Client: My target is a GYF domain-containing protein from Verrucomicrobiota: MPQTDNPVNWYLKKHENGEVFGPIHLSKIQEWARSAHVNPQDMLSPDNVVWTKAPMVADMKMDWLVVVGEDLLYGPTTAGALIEFYRMEEITPDTLLINSCTGEWVALRDTAFFQEAMAAPKEEEVPAGTFFDKLELPTKGNIRFNLQKRVRELETSLLDKRRRLMAAEETIAKMEVRIKELEDRIKDFSGLRTKN

My starting design is a 92-residue minibinder: EEVLLRLKLSEEGLEKLRSKRGFKYIFLAADGATDEEMAKDFKEVASSDFSPEEKNDFIKAIALAMNGPITKARVEVRKEGELYVIEIVREE

How does it sit?

Consultant: The binder's fourth helix lies across the target's Pro55, Met56, Asp63, Pro76 and Ser100. Its third helix meets the target's Leu65, Leu73 and Gly103, and its N-terminus pairs backbone to backbone with the target's Trp51. All structures and outcomes here are computed, not measured.

Client: The first candidate has arginine in place of the binder's Lys55, which only grazes the target's Ser100, Cys101 and Thr102. Does that tighten or loosen the modelled complex?

Consultant: Neither; it is about the same, so the start remains the running best. Arginine packs against Cys101 and Thr102 and hydrogen-bonds to the Cys101 backbone. Either long, positive side chain seems to suit this edge.

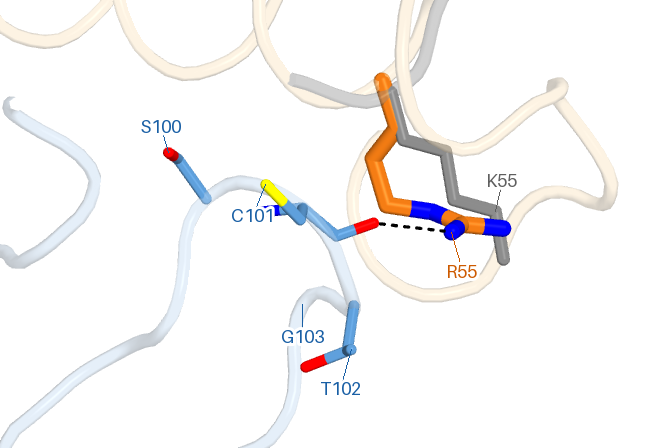
Arginine in place of Lys55 beside the target's Ser100 to Gly103, with the old side chain gray, the new one orange and target residues blue. Here and below, any dashes link polar atoms that lie close in one sampled model; the text follows the consensus of the predictions, so the two can differ.

Client: The binder's Lys60 forms a salt bridge with the target's Asp63, hydrogen-bonds to the backbones of Pro55 and Met62, and lies against Met56, Pro76 and Ser100. Does leucine in its place help or hurt?

Consultant: It hurts predicted binding badly, and no reliable bound arrangement emerges. Leucine is hydrophobic like lysine's stem but lacks the charged tip, probably leaving Asp63 and the backbone oxygens without a partner.

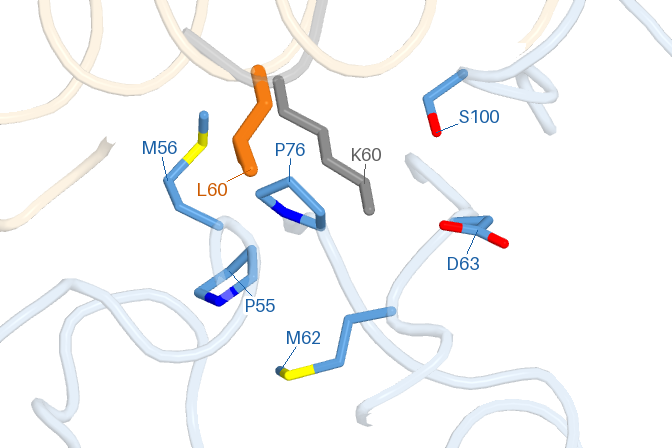
Leucine in place of Lys60, overlaid on the earlier pose among the target's Pro55, Met56, Met62, Asp63, Pro76 and Ser100.

Client: I'm considering ordering isoleucine in place of the binder's Asn56, which hydrogen-bonds to the target's Ser100 through both backbone and side chain, and touches Cys101. Better or worse than the running best?

Consultant: Far worse, by prediction, with no dependable pose. Isoleucine's side chain cannot hydrogen-bond, and its branched bulk may crowd the close approach to Ser100.

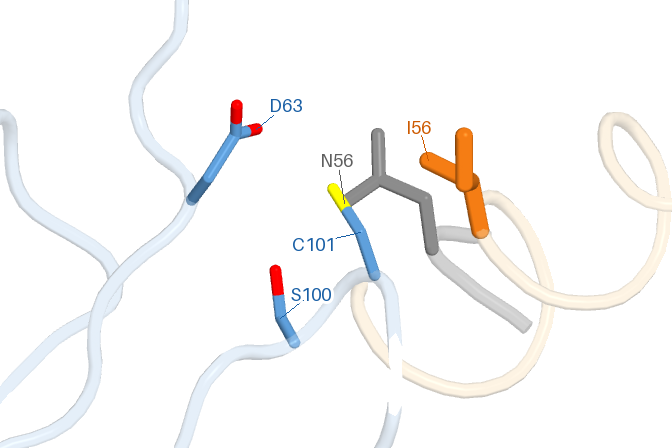
Isoleucine in place of Asn56, near the target's Asp63, Ser100 and Cys101.

Client: How would you describe the impact of alanine in place of the binder's Lys60, the partner of the target's Asp63?

Consultant: Strongly negative, most likely; the model cannot place this candidate with confidence. Alanine gives up both reach and charge. With leucine also faring poorly, the buried positive tip looks like the shared loss.

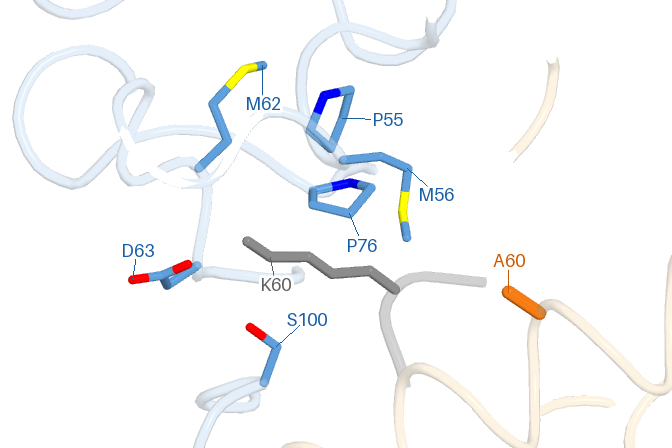
Alanine in place of Lys60, overlaid on the earlier pose near the target's Pro55, Met56, Asp63 and Ser100.

Client: Take methionine in place of the binder's Asp57, which just brushes the target's Met56. Is that candidate worse than the running best?

Consultant: No, its predicted binding is equivalent, and the swap is not kept. Methionine makes the same glancing contact, so this position seems too peripheral for the extra hydrophobic surface to matter.

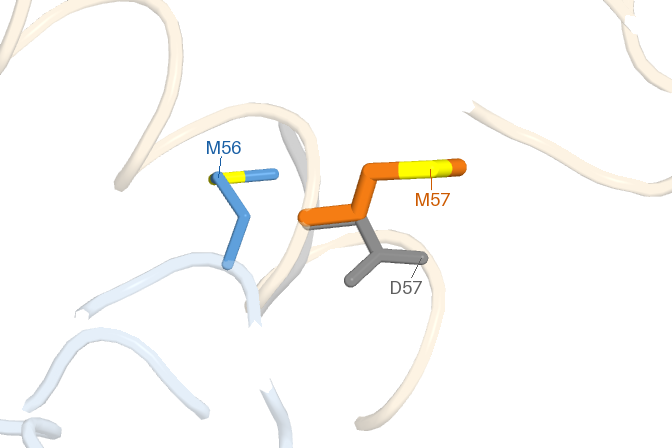
Methionine in place of Asp57, beside the target's Met56.

Client: What is your best estimate for serine in place of the binder's Asn56, which bonds to the target's Ser100 and touches Cys101? Does it strengthen, weaken or preserve binding?

Consultant: It strengthens binding, by this estimate, and becomes the running best. Serine keeps the Ser100 hydrogen bonds and the packing, while the binder's Lys55 settles against the target's Thr102. A smaller polar residue may let the helix seat more snugly, which also fits isoleucine's result.

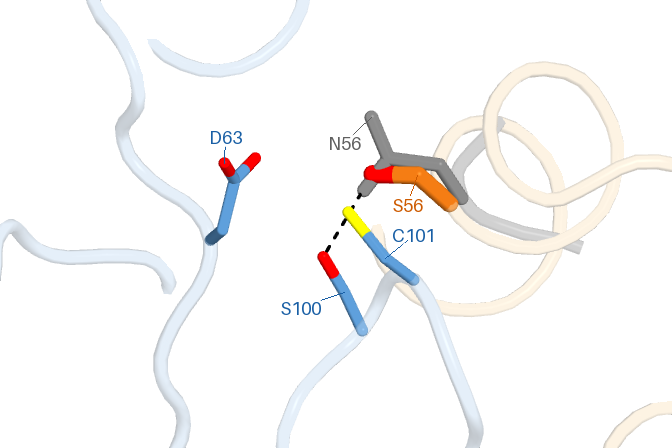
Serine in place of Asn56, near the target's Asp63, Ser100 and Cys101.

Client: In this running best, the binder's Asn67 touches and hydrogen-bonds to the target's Arg150. Does glutamine in its place tighten or loosen the modelled complex?

Consultant: Neither, so asparagine stays. The longer amide rests against the target's Tyr74 and Arg150 and bonds to the Gly75 backbone instead, apparently an even trade.

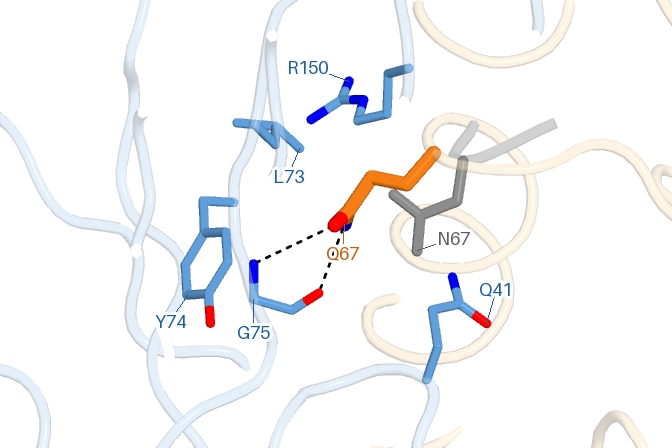
Glutamine in place of Asn67, among the target's Gln41, Leu73, Tyr74, Gly75 and Arg150.

Client: The binder's Leu64 nestles among the target's Pro40, Lys53, Pro55, Met56 and Pro76. Does serine in its place help or hurt?

Consultant: It hurts predicted binding severely, leaving no trustworthy pose. Prolines, methionine and a lysine stem make a largely nonpolar pocket, which a small polar serine presumably leaves unfilled.

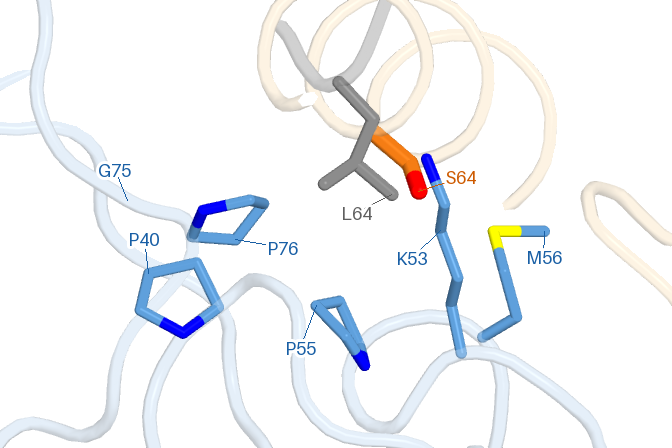
Serine in place of Leu64, among the target's Pro40, Lys53, Pro55, Met56 and Pro76.

Client: Suppose I order tyrosine in place of the binder's Ala61, which scarcely reaches the target's Met56. Would it bind better or worse?

Consultant: Better; predicted binding improves, and Tyr61 joins Ser56 in the running best. Yet tyrosine also only skims Met56. Elsewhere, the binder's Glu2 switches its salt bridge from the target's Lys13 to Lys53, and the binder's Val3 loses some contact. None of that clearly explains the gain.

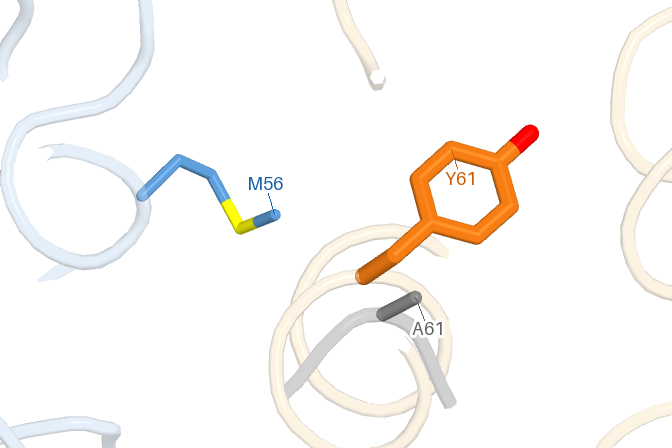
Tyrosine in place of Ala61, beside the target's Met56.

Client: The binder's Asp35, on the third helix, now has no lasting contact with the target. What is the impact of valine in its place?

Consultant: Positive, most likely, and Val35 enters the running best. Valine itself only grazes the target's Arg150, but the binder's Ala39 now packs against the target's Asp71, and the binder's Lys43 forms a salt bridge with it. Removing a nearby negative charge may let this helix approach Asp71.

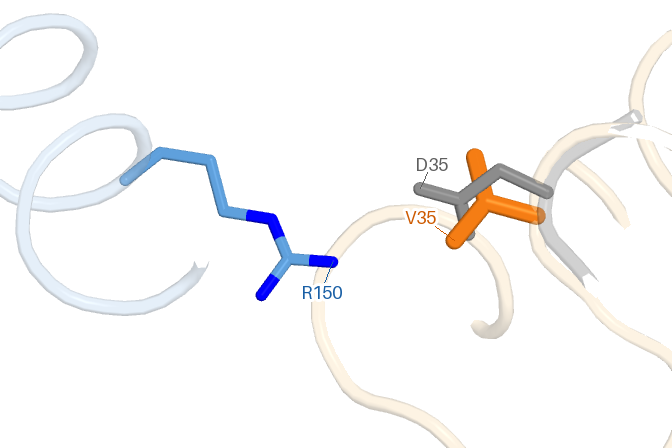
Valine in place of Asp35, near the target's Arg150.

Client: The binder's Phe27, on the second helix, makes no consistent target contact. Is the candidate with leucine in its place worse?

Consultant: Yes, it is predicted to be worse, so phenylalanine stays. Leucine does not engage the target either, but the new contacts with the target's Asp71 disappear, as does the binder's Pro52 contact with the target's Cys101. Perhaps the ring supports the binder's own helix packing.

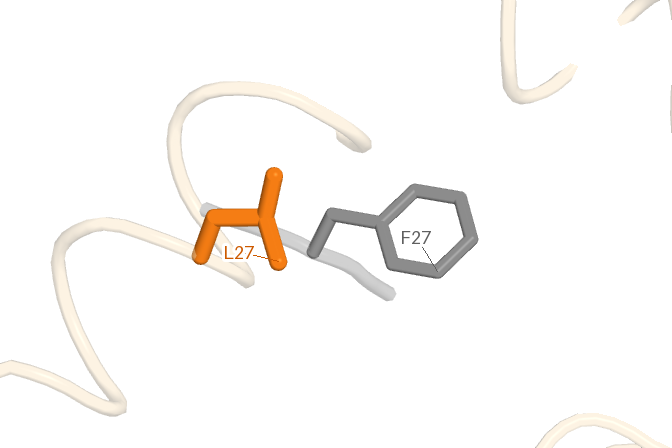
Leucine in place of Phe27, with no target residue close enough to draw.

Client: Does alanine in place of the binder's Tyr61, which skims the target's Met56, strengthen, weaken or preserve binding?

Consultant: It weakens binding greatly, by this estimate, so Tyr61 stays. Alanine still brushes Met56, but the binder's Ala39 and Lys43 lose the target's Asp71, and its Pro52 leaves the target's Cys101. Both swaps here favor tyrosine, possibly because it steadies the binder's fold or orientation.

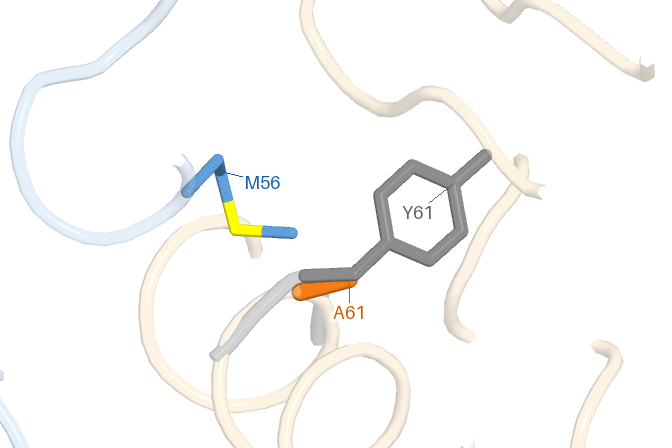
Alanine in place of Tyr61, beside the target's Met56.

Client: The binder's Asn67 now hydrogen-bonds to the backbone of the target's Leu73. Does tryptophan in its place tighten or loosen the modelled complex?

Consultant: It loosens it, and the swap is dropped. Tryptophan spreads over the target's Pro40, Gln41, Tyr74, Asn146, Leu147 and Arg150, with hydrogen bonds to Gln41 and Gly75. However, the third helix loses its Ala39, Lys43 and Ala46 contacts. Fitting the large ring may tilt the binder, a cost glutamine seems to avoid.

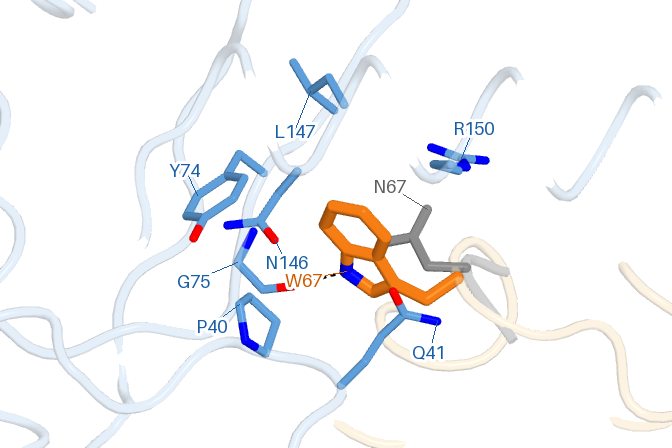
Tryptophan in place of Asn67, among the target's Pro40, Gln41, Tyr74, Gly75, Asn146, Leu147 and Arg150.

Client: The binder's Glu1 makes a backbone hydrogen bond with the target's Trp51. Does proline in its place help or hurt?

Consultant: Neither, in the prediction, so Glu1 remains. The backbone bond survives, suggesting that the side chain matters little. The binder's Ser56 loses its side-chain bond to the target's Ser100, without evident cost.

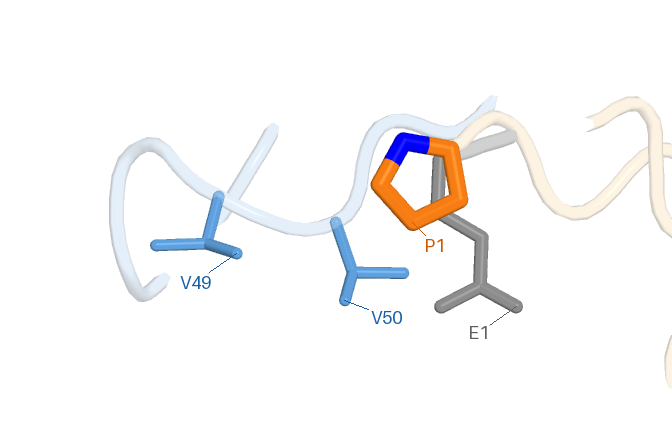
Proline in place of Glu1, near the target's Val49 and Val50.

Client: I'm weighing an order for tyrosine in place of the binder's Ala46, which sits against the target's Gly103. Better or worse than the running best?

Consultant: Much worse; predicted binding drops sharply. Tyrosine bonds to the backbones of the target's Asn99 and Ser100 and packs against Thr102 and Gly103, but the binder's Ala39, Lys43 and Pro52 lose their contacts. Alanine against glycine allows a close fit, which the ring probably wedges apart.

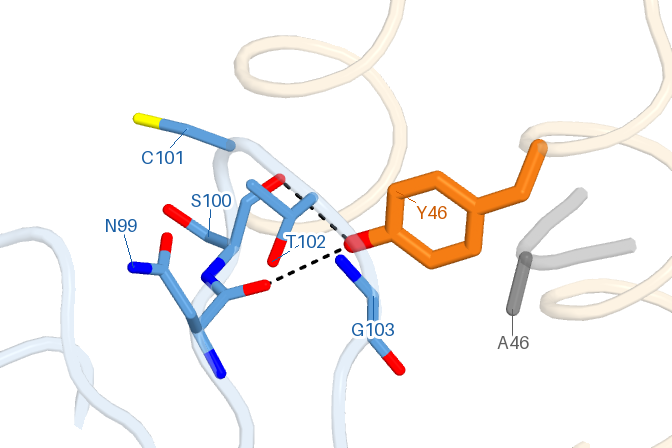
Tyrosine in place of Ala46 near the target's Asn99 to Gly103, with the old binder overlaid on the new pose.

Client: Which design is best overall?

Consultant: The one carrying Val35, Ser56 and Tyr61. It is predicted to bind far better than the start, with a confidently modelled interface. Its sequence is: EEVLLRLKLSEEGLEKLRSKRGFKYIFLAADGATVEEMAKDFKEVASSDFSPEEKSDFIKYIALAMNGPITKARVEVRKEGELYVIEIVREE

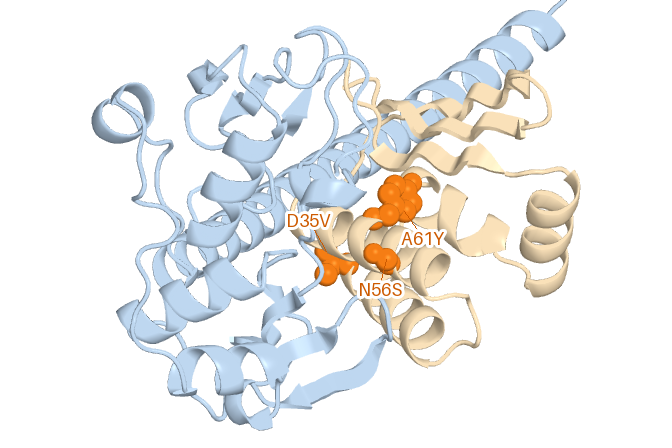
The final complex, with the target pale blue, the binder pale orange and side chains that differ from the start as orange spheres.

Client: What does this target want from a binder?

Consultant: The predictions favor an interface built on the binder's fourth helix. That means a long, positive lysine at 60 for the target's Asp63, a hydrophobic leucine at 64 for the proline-lined pocket, and a small polar serine at 56 beside the target's Ser100.

On the third helix, they favor a small residue at 46 and valine over aspartate at 35, with Lys43 reaching the target's Asp71. The binder's Tyr61 and Phe27 are worth keeping despite little or no direct contact, while its positions 1, 55 and 57 tolerate the swaps tried.

They disfavor removing the charge at 60, shrinking 64 to a polar residue, or putting a branched hydrophobe at 56. They also disfavor large rings at 46 or 67, where new local contacts come with losses elsewhere.